# Nanobody mutations against a cyanovirin-N domain-containing protein

The target is a bacterial cyanovirin-N domain-containing protein.

Target sequence: MSTFIPGGSYAKTSKGIKSTLFCQSKKRNQTSIPAELDLTTLSQANVENLDGYLVNQPGSAAPKGYVPGGSYAITSTGEVVILSAQCQKKDQSWQYSTLDITHLASGKTLSNIDGVLTVD

Starting nanobody, numbered sequentially along the chain: QVQLVESGGGLVQAGGSLRLSCAASGFTLSNYNAAWFRRAPGKEREFVAAIVRGIGLPFYTDSVKGRFTISRDHAKNTVSLQMNSLRPEDTAVYYCATGKSLKDWIYWGQGTRVTVSA

Modelled complex:
């Protein structure tokens, strides 16, 4: 499917599926700020830290699982990747659900269990 | 309609503690990223702490890490900043802010003053 979106049956009953990198990135003035980058539609990534803000640049840097590669890693800490979606519950209502996929192994799939994103 | 109101500021001796609170009205706070910023006399406003909507992932500026804790109370629709081991350099007006992006903070409170005496 997408490089930064895990596969699995959850996709059949979920909408607004989004993968987001979060980290703390150092600005030029040496202070750190929280930073995010939407990975949802990326087929490849080469992420740079520009004064505390993450930017995807041309090219491809080797990812570590769902964590994108790039020079940002030199000046950033606490990288986590969060999958989020609106997942349909058994009663057909919708529930916002998130899952930390930072360390999710390649090939693991996810299910939607009554509105909750779950590793299979 | 949207309103953020900070409270809990005051005067405290170095080494002391204060707890700031930010009450949100007109929206459900946990659906937004929330943050505390501060502005010391003669300085620009700076990031202190943030909590990401949904998962509640916290972030802290380096100078407060280990001393300050950001949290939210879903039932009270508040975000709080517990400030321990306060130092004179923590003296500032503290602002609560919310937004849907960590880049763009849309709603701001009026601020609450914190003074840390030596």
């Amino acid at each position: 499917m997408s490089t930064f979106i895990p596969g699995g049956s959850y996709a059949k009953t979920s909408k607004g599926i989004k993968s987001t990198l979060f980290c703390q990135s150092k600005k030029r003035n040496q202070t750190s700020i929280p930073a995010e980058l939407d990975l949802t539609t990326l087929s490849q990534a080469n992420v740079e830290n520009l004064d505390g803000y993450l930017v995807n640049q041309p090219g491809s840097a080797a990812p570590k699982g769902y964590v994108p590669g790039g020079s940002y890693a030199i000046t950033s800490t606490g990288e986590v990747v969060i999958l989020s979606a609106q997942c349909q519950k058994k009663d057909q209502s919708w529930q916002y659900s998130t899952l930390d996929i930072t360390h999710l192994a390649s090939g693991k799939t996810l299910s939607n269990i009554d509105g909750v994103l779950t590793v299979d | 309609q949207v309103q953020l109101v900070e409270s809990g500021g005051g005067l405290v001796q170095a080494g002391g503690s204060l707890r700031l609170s930010c009450a949100a009205s007109g929206f459900t706070l946990s659906n937004y990223n929330a943050a505390w910023f501060r502005r010391a006399p003669g300085k620009e406003r700076e990031f202190v702490a943030a909590i990401v909507r949904g998962i509640g992932l916290p972030f802290y500026t380096d100078s407060v890490k280990g001393r300050f804790t950001i949290s939210r109370d879903h039932a009270k629709n508040t975000v709080s900043l517990q400030m321990n081991s306060l130092r004179p350099e923590d003296t500032a007006v503290y602002y609560c802010a919310t937004g849907k992006s960590l880049k763009d903070w849309i709603y701001w409170g009026q601020g609450t003053r914190v003074t840390v005496s030596a």

Every structure and effect described here is computed from a model of the complex, and none has been confirmed by experiment.

## Round 1: F59I

F59I in CDR2 makes predicted affinity much lower than that of the starting design, the first template. F59 rests against target C23, Q24 and P34, whereas the mutant cannot be placed reliably. A branched side chain probably cannot cover this patch as the flat ring does.

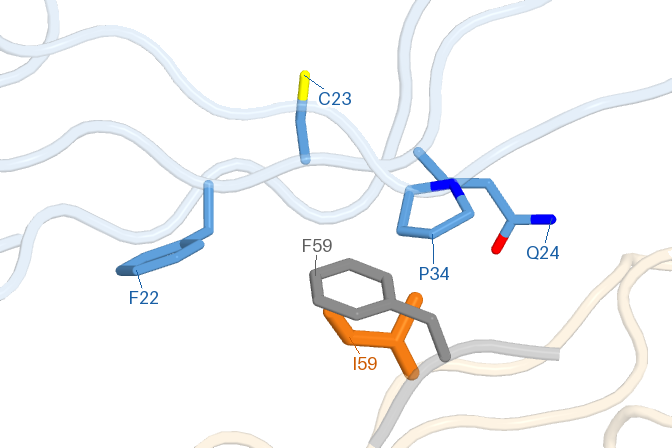
F59I beside target F22, C23, Q24 and P34, with the old side chain gray, the new one orange and target residues blue. Here and below, any dashes link polar atoms that lie close in one sampled model; the discussion ignores those that don't recur across predictions.

## Round 2: I55R

The predicted effect of I55R in CDR2 is negative. Isoleucine packs against target I82, while arginine only grazes target D100. The nanobody shifts, gaining contacts with target I82, Y96 and T98 but losing others with target F22, I33 and Y53. A long, charged side chain seems ill suited to this hydrophobic spot.

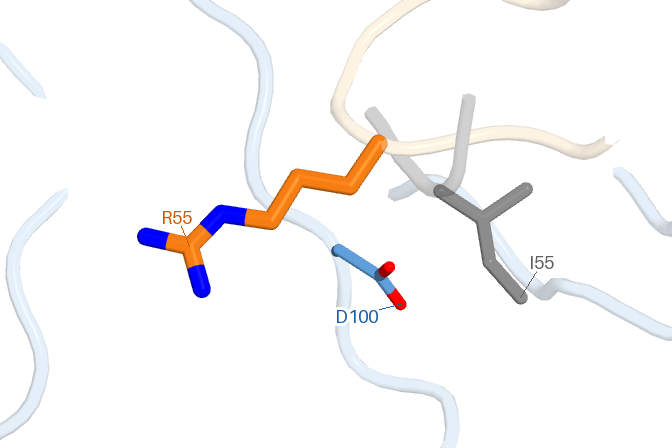
I55R near target D100, with the old binder laid onto the new pose.

## Round 3: R53I, I55W and S101R

Together, R53I and I55W in CDR2 and S101R in CDR3 are predicted to diminish binding. In the template, I55 contacts target I82, while R53 and S101 only brush target Y96 and E36, respectively. The variant has no dependable pose, and the loss cannot be assigned to one mutation.

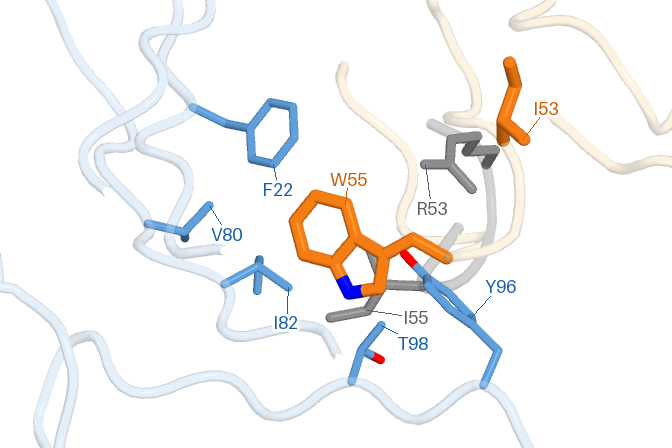
I55W and R53I with target F22, V80, I82, Y96 and T98.

## Round 4: V52D

With V52D in CDR2, the modelled interaction gets much weaker. V52 lies against target F22, and the mutant's placement is uncertain. Burying a carboxylate beside an aromatic ring is likely costly, since it sheds water without gaining a polar partner.

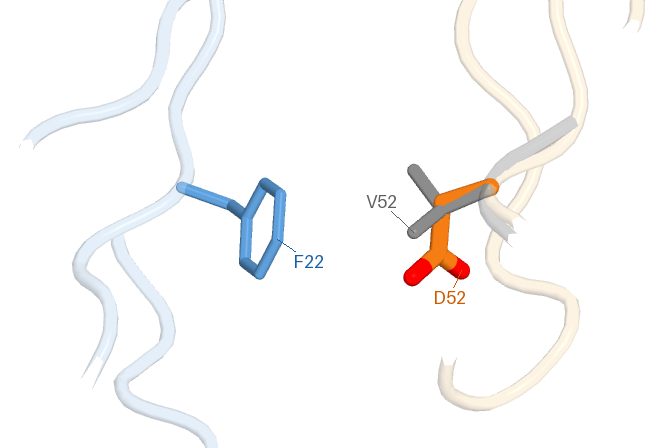
V52D beside target F22, with the variant laid onto the template's pose.

## Round 5: V52T, R53A and L57D

The CDR2 mutations V52T, R53A and L57D give a far poorer predicted binder. In the template, V52 and L57 share target F22, L57 also reaches target V80, and R53 skims target Y96. No reliable complex emerges for the variant. Added polarity over the hydrophobic patch is a plausible cause, though the mutations are not separated.

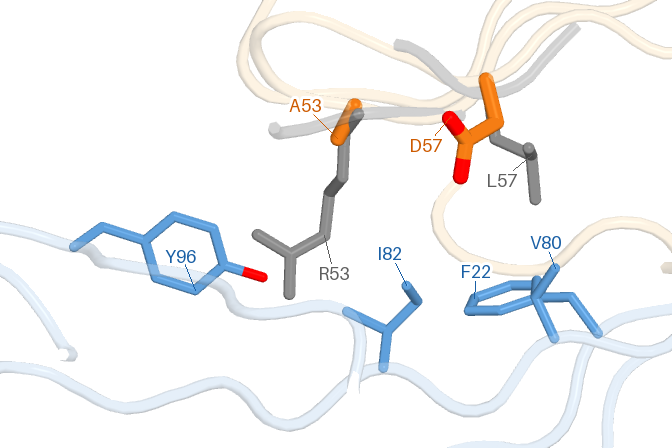
L57D and R53A with target F22, V80, I82 and Y96, the variant laid onto the template's pose.

## Round 6: L102F

L102F in CDR3 is predicted to boost binding, and the variant becomes the template. Phenylalanine keeps leucine's contacts with target F22, P34 and E36, including the backbone hydrogen bond to E36, and adds target A35. The larger ring appears to cover this strand surface more fully.

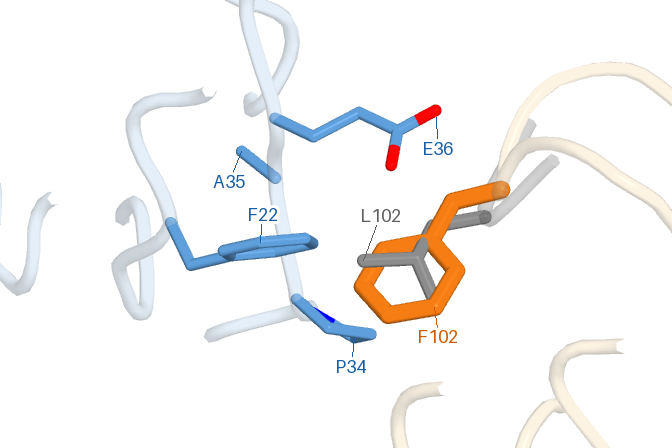
L102F with target F22, P34, A35 and E36.

## Round 7: I55Y

Predicted affinity is lower with I55Y than for the new template. Tyrosine retains the contacts I55 now has with target I82 and D100, reaches target T98 and hydrogen-bonds to D100. However, binder R53 loses its packing against target Y96, which may outweigh these additions.

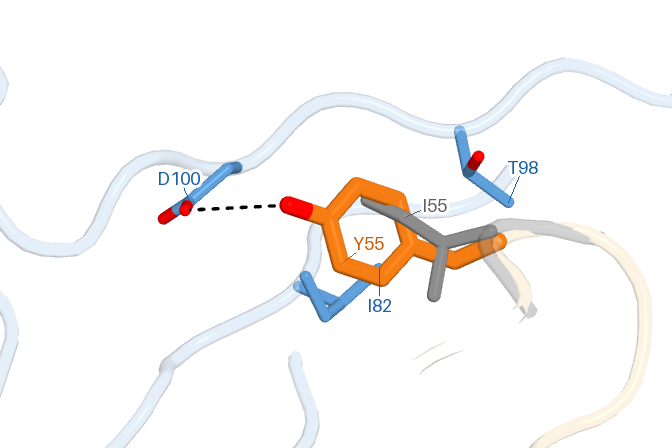
I55Y with target I82, T98 and D100.

## Round 8: G54Y

G54Y in CDR2 leaves predicted affinity essentially unchanged, so the template stays. Glycine scarcely reaches target Y96 and T98, whereas tyrosine settles against Y96. Binder N33 and R53 gain polar contacts with target E36, and I55 meets target T98. These gains may be offset as R53 leaves target Y96 and L57 leaves target F22.

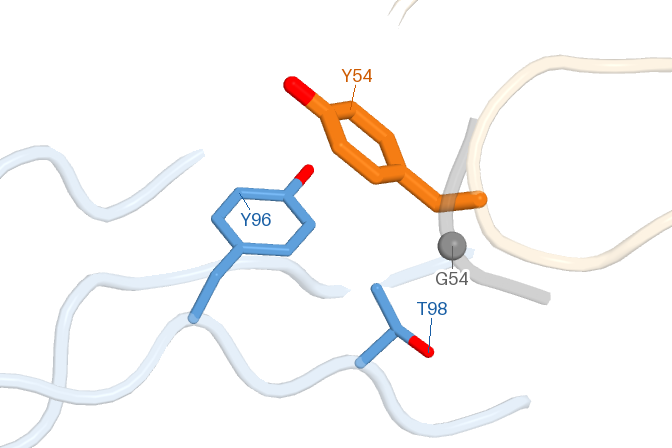
G54Y with target Y96 and T98.

## Round 9: N31R

N31R in CDR1 has a negative predicted effect. Asparagine has no stable contact, and arginine only brushes target Q86. Binder R53 trades its packing against target Y96 for a salt bridge with target E36, and L57 loses target F22. The lost packing may explain the decline.

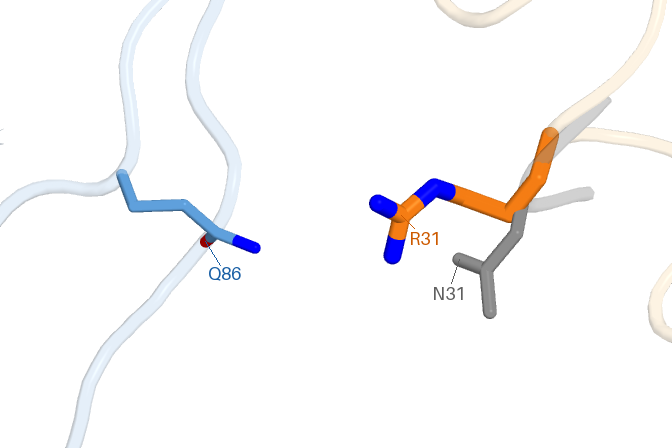
N31R near target Q86.

## Round 10: F59I

On the template carrying F102, F59I is predicted to diminish binding sharply. The ring here spans target F22, C23, Q24 and P34, and without it the pose is again unreliable. The improved CDR3 contact apparently cannot compensate.

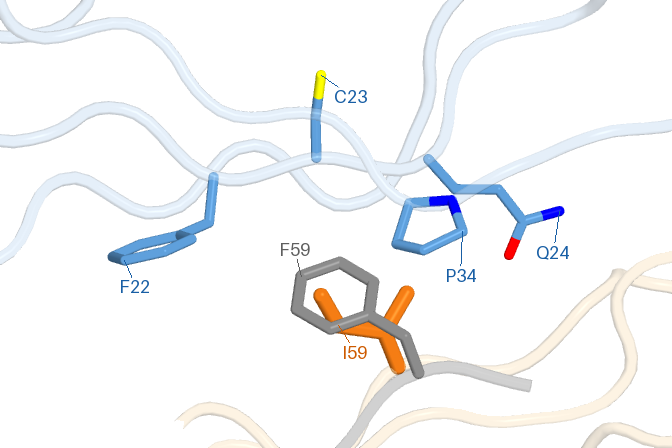
F59I with target F22, C23, Q24 and P34.

## Round 11: N33D, K100Y and K103T

The modelled interaction gets far weaker with N33D in CDR1 plus K100Y and K103T in CDR3. The original residues make little or no contact. Binder T103 now meets target Y53, but D33 sits near target E36, Y100 only grazes that glutamate, and F102 stops packing against it. Binder R53 also approaches target K18. Repulsion between like charges probably contributes, although no mutation is isolated.

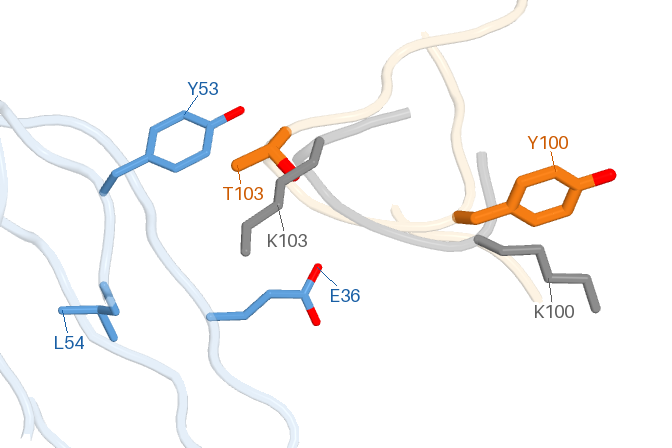
K103T and K100Y with target E36, Y53 and L54.

## Round 12: V52I, R53T and K103T

Combining V52I, R53T and K103T yields a poorer predicted binder. Position 52 keeps target F22 and T103 gains target Y53, but position 53 loses target Y96 and binder L57 loses F22. The lost packing may dominate, though the individual effects are unresolved.

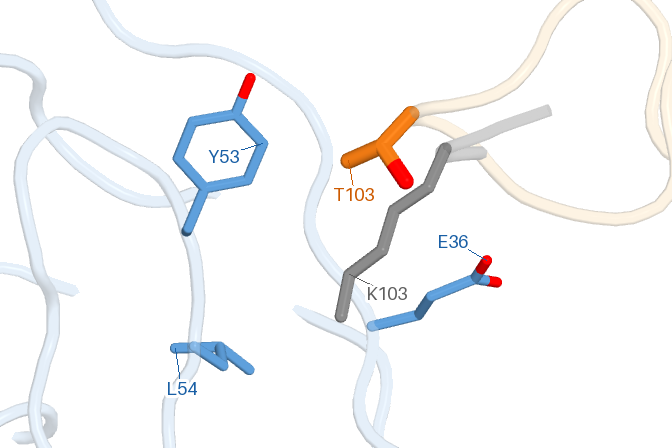
K103T with target E36, Y53 and L54.

## Round 13: R53L

R53L lowers predicted affinity. Arginine lies against target Y96 in this template, while leucine finds no lasting partner. The shorter side chain probably lacks the reach to hold that ring.

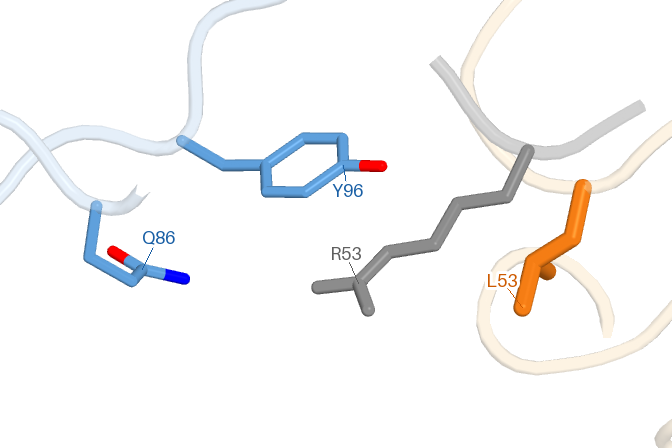
R53L with target Q86 and Y96.

## Round 14: F102P

The predicted effect of F102P is strongly negative. F102 covers target F22, P34, A35 and E36 and makes a backbone hydrogen bond to E36, whereas the mutant has no well-defined placement. Proline removes the aromatic ring, lacks an amide hydrogen and constrains the loop, any of which could matter.

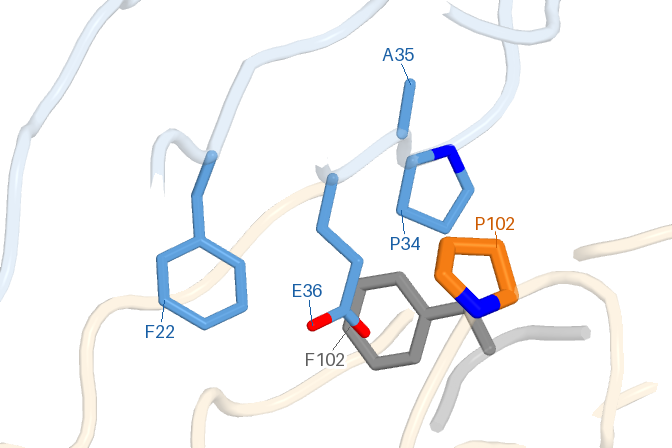
F102P with target F22, P34, A35 and E36.

## Round 15: V52P, L57F and F102L

Predicted affinity is far lower with V52P, L57F and F102L. All three template residues touch target F22, and the variant cannot be positioned with confidence. F102L undoes an earlier gain, while proline and a bulkier residue 57 may also disturb the fit of CDR2.

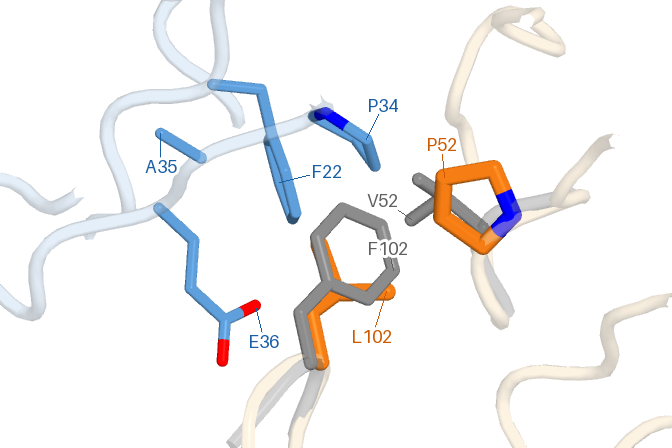
F102L and V52P with target F22, P34, A35 and E36, the variant laid onto the template's pose.

## Round 16: K103L

With K103L, the modelled interaction gets weaker. Lysine only skims target E36 and L54, whereas leucine packs against target Y53, so packing does not explain the result. Losing a positive charge near E36 is one possible cause.

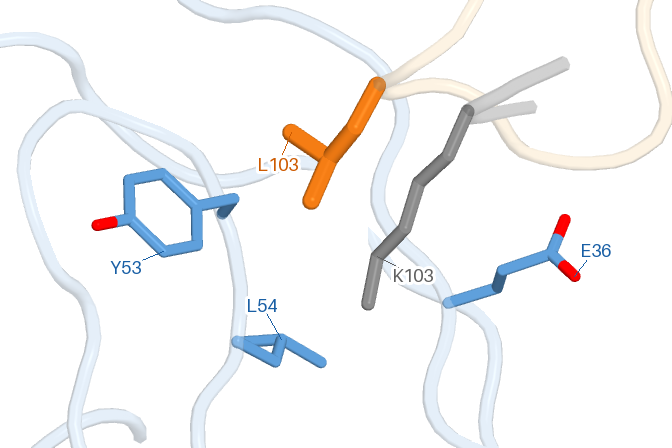
K103L with target E36, Y53 and L54.

## Round 17: R53V

R53V gives a poorer predicted binder. Arginine's packing against target Y96 shrinks to a marginal touch with valine. As with leucine, the template seems to suffer when its hold on Y96 loosens.

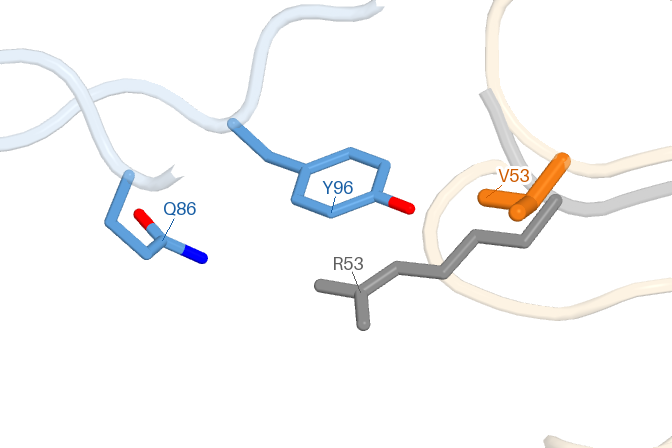
R53V with target Q86 and Y96.

## Round 18: N31R, N33R and G54Y

N31R, N33R and G54Y together are predicted to boost binding, and all three enter the template. Position 31 still has no stable contact. Unlike asparagine, R33 lies against target F22 and forms a salt bridge with target E36. Binder Y54 covers target Y96 and T98, I55 gains T98, and R53 releases Y96.

Alone, N31R is unfavorable and G54Y neutral, which suggests a role for R33. N33R is never tested singly, however, so the gain may depend on the combination.

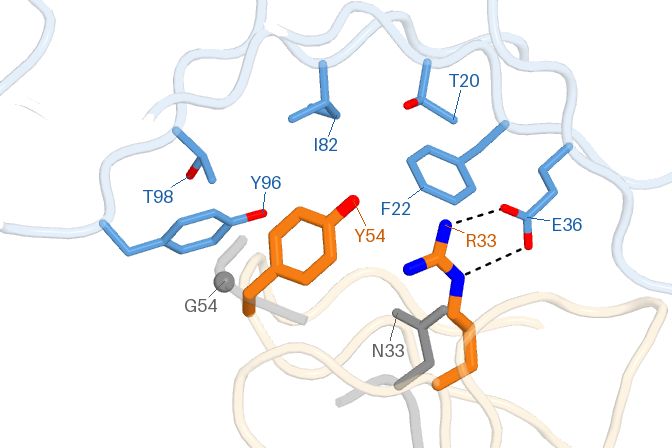
G54Y and N33R with target T20, F22, E36, I82, Y96 and T98.

## Round 19: R53I

Predicted affinity is higher with R53I, and the mutation is kept. Neither side chain holds a steady contact here, so the benefit appears indirect: binder A50 gains packing against target P34, and binder Y54 hydrogen-bonds to the backbone of target Y96.

Earlier replacements of R53, including isoleucine in round 3, all occur in poorer variants that lack R33 and Y54. With Y54 now covering target Y96 and new arginines in CDR1, R53 may have become dispensable.

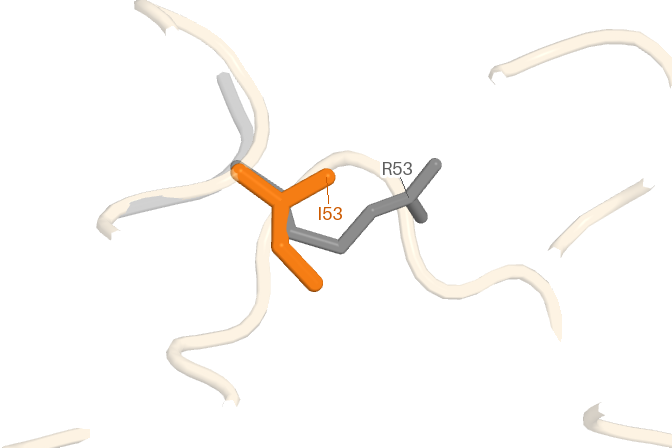
R53I, with no target residue close enough to be drawn.

## Final design

The best design carries N31R, N33R, R53I, G54Y and L102F. It is a far better predicted binder than the start, and its interface is modelled with confidence.

Final sequence: QVQLVESGGGLVQAGGSLRLSCAASGFTLSRYRAAWFRRAPGKEREFVAAIVIYIGLPFYTDSVKGRFTISRDHAKNTVSLQMNSLRPEDTAVYYCATGKSFKDWIYWGQGTRVTVSA

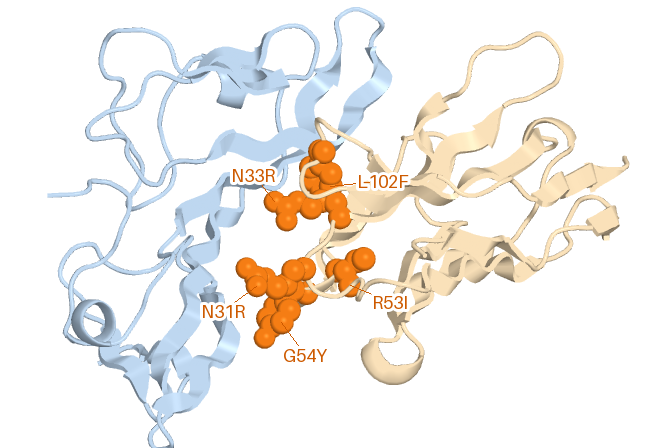
The final complex, with the target pale blue, the binder pale orange and side chains that differ from the start as orange spheres.

## What the predictions favor

The predictions favor hydrophobic coverage of the target strands around F22 and P34. Phenylalanines at binder positions 59 and 102 carry this surface, with aliphatic V52 and L57 against target F22 and I55 against target I82. Framework F47 and Y60, never varied, add packing and a backbone hydrogen bond, respectively.

Around that core, the favored combination has binder R33 paired with target E36, binder Y54 and R31 against target Y96, and lysine retained at 103. Binder position 53 depends on context, with arginine preferred while it packs against target Y96 and isoleucine once Y54 takes over in the presence of R31 and R33.

The changes to avoid are a charge at 52 or 55, tyrosine at 55, loss of the ring at 59, and proline at 102. Acidic residues at 33 or 57 also look unfavorable, though they appear only in combinations. An added contact often brings no predicted gain when existing packing is lost elsewhere.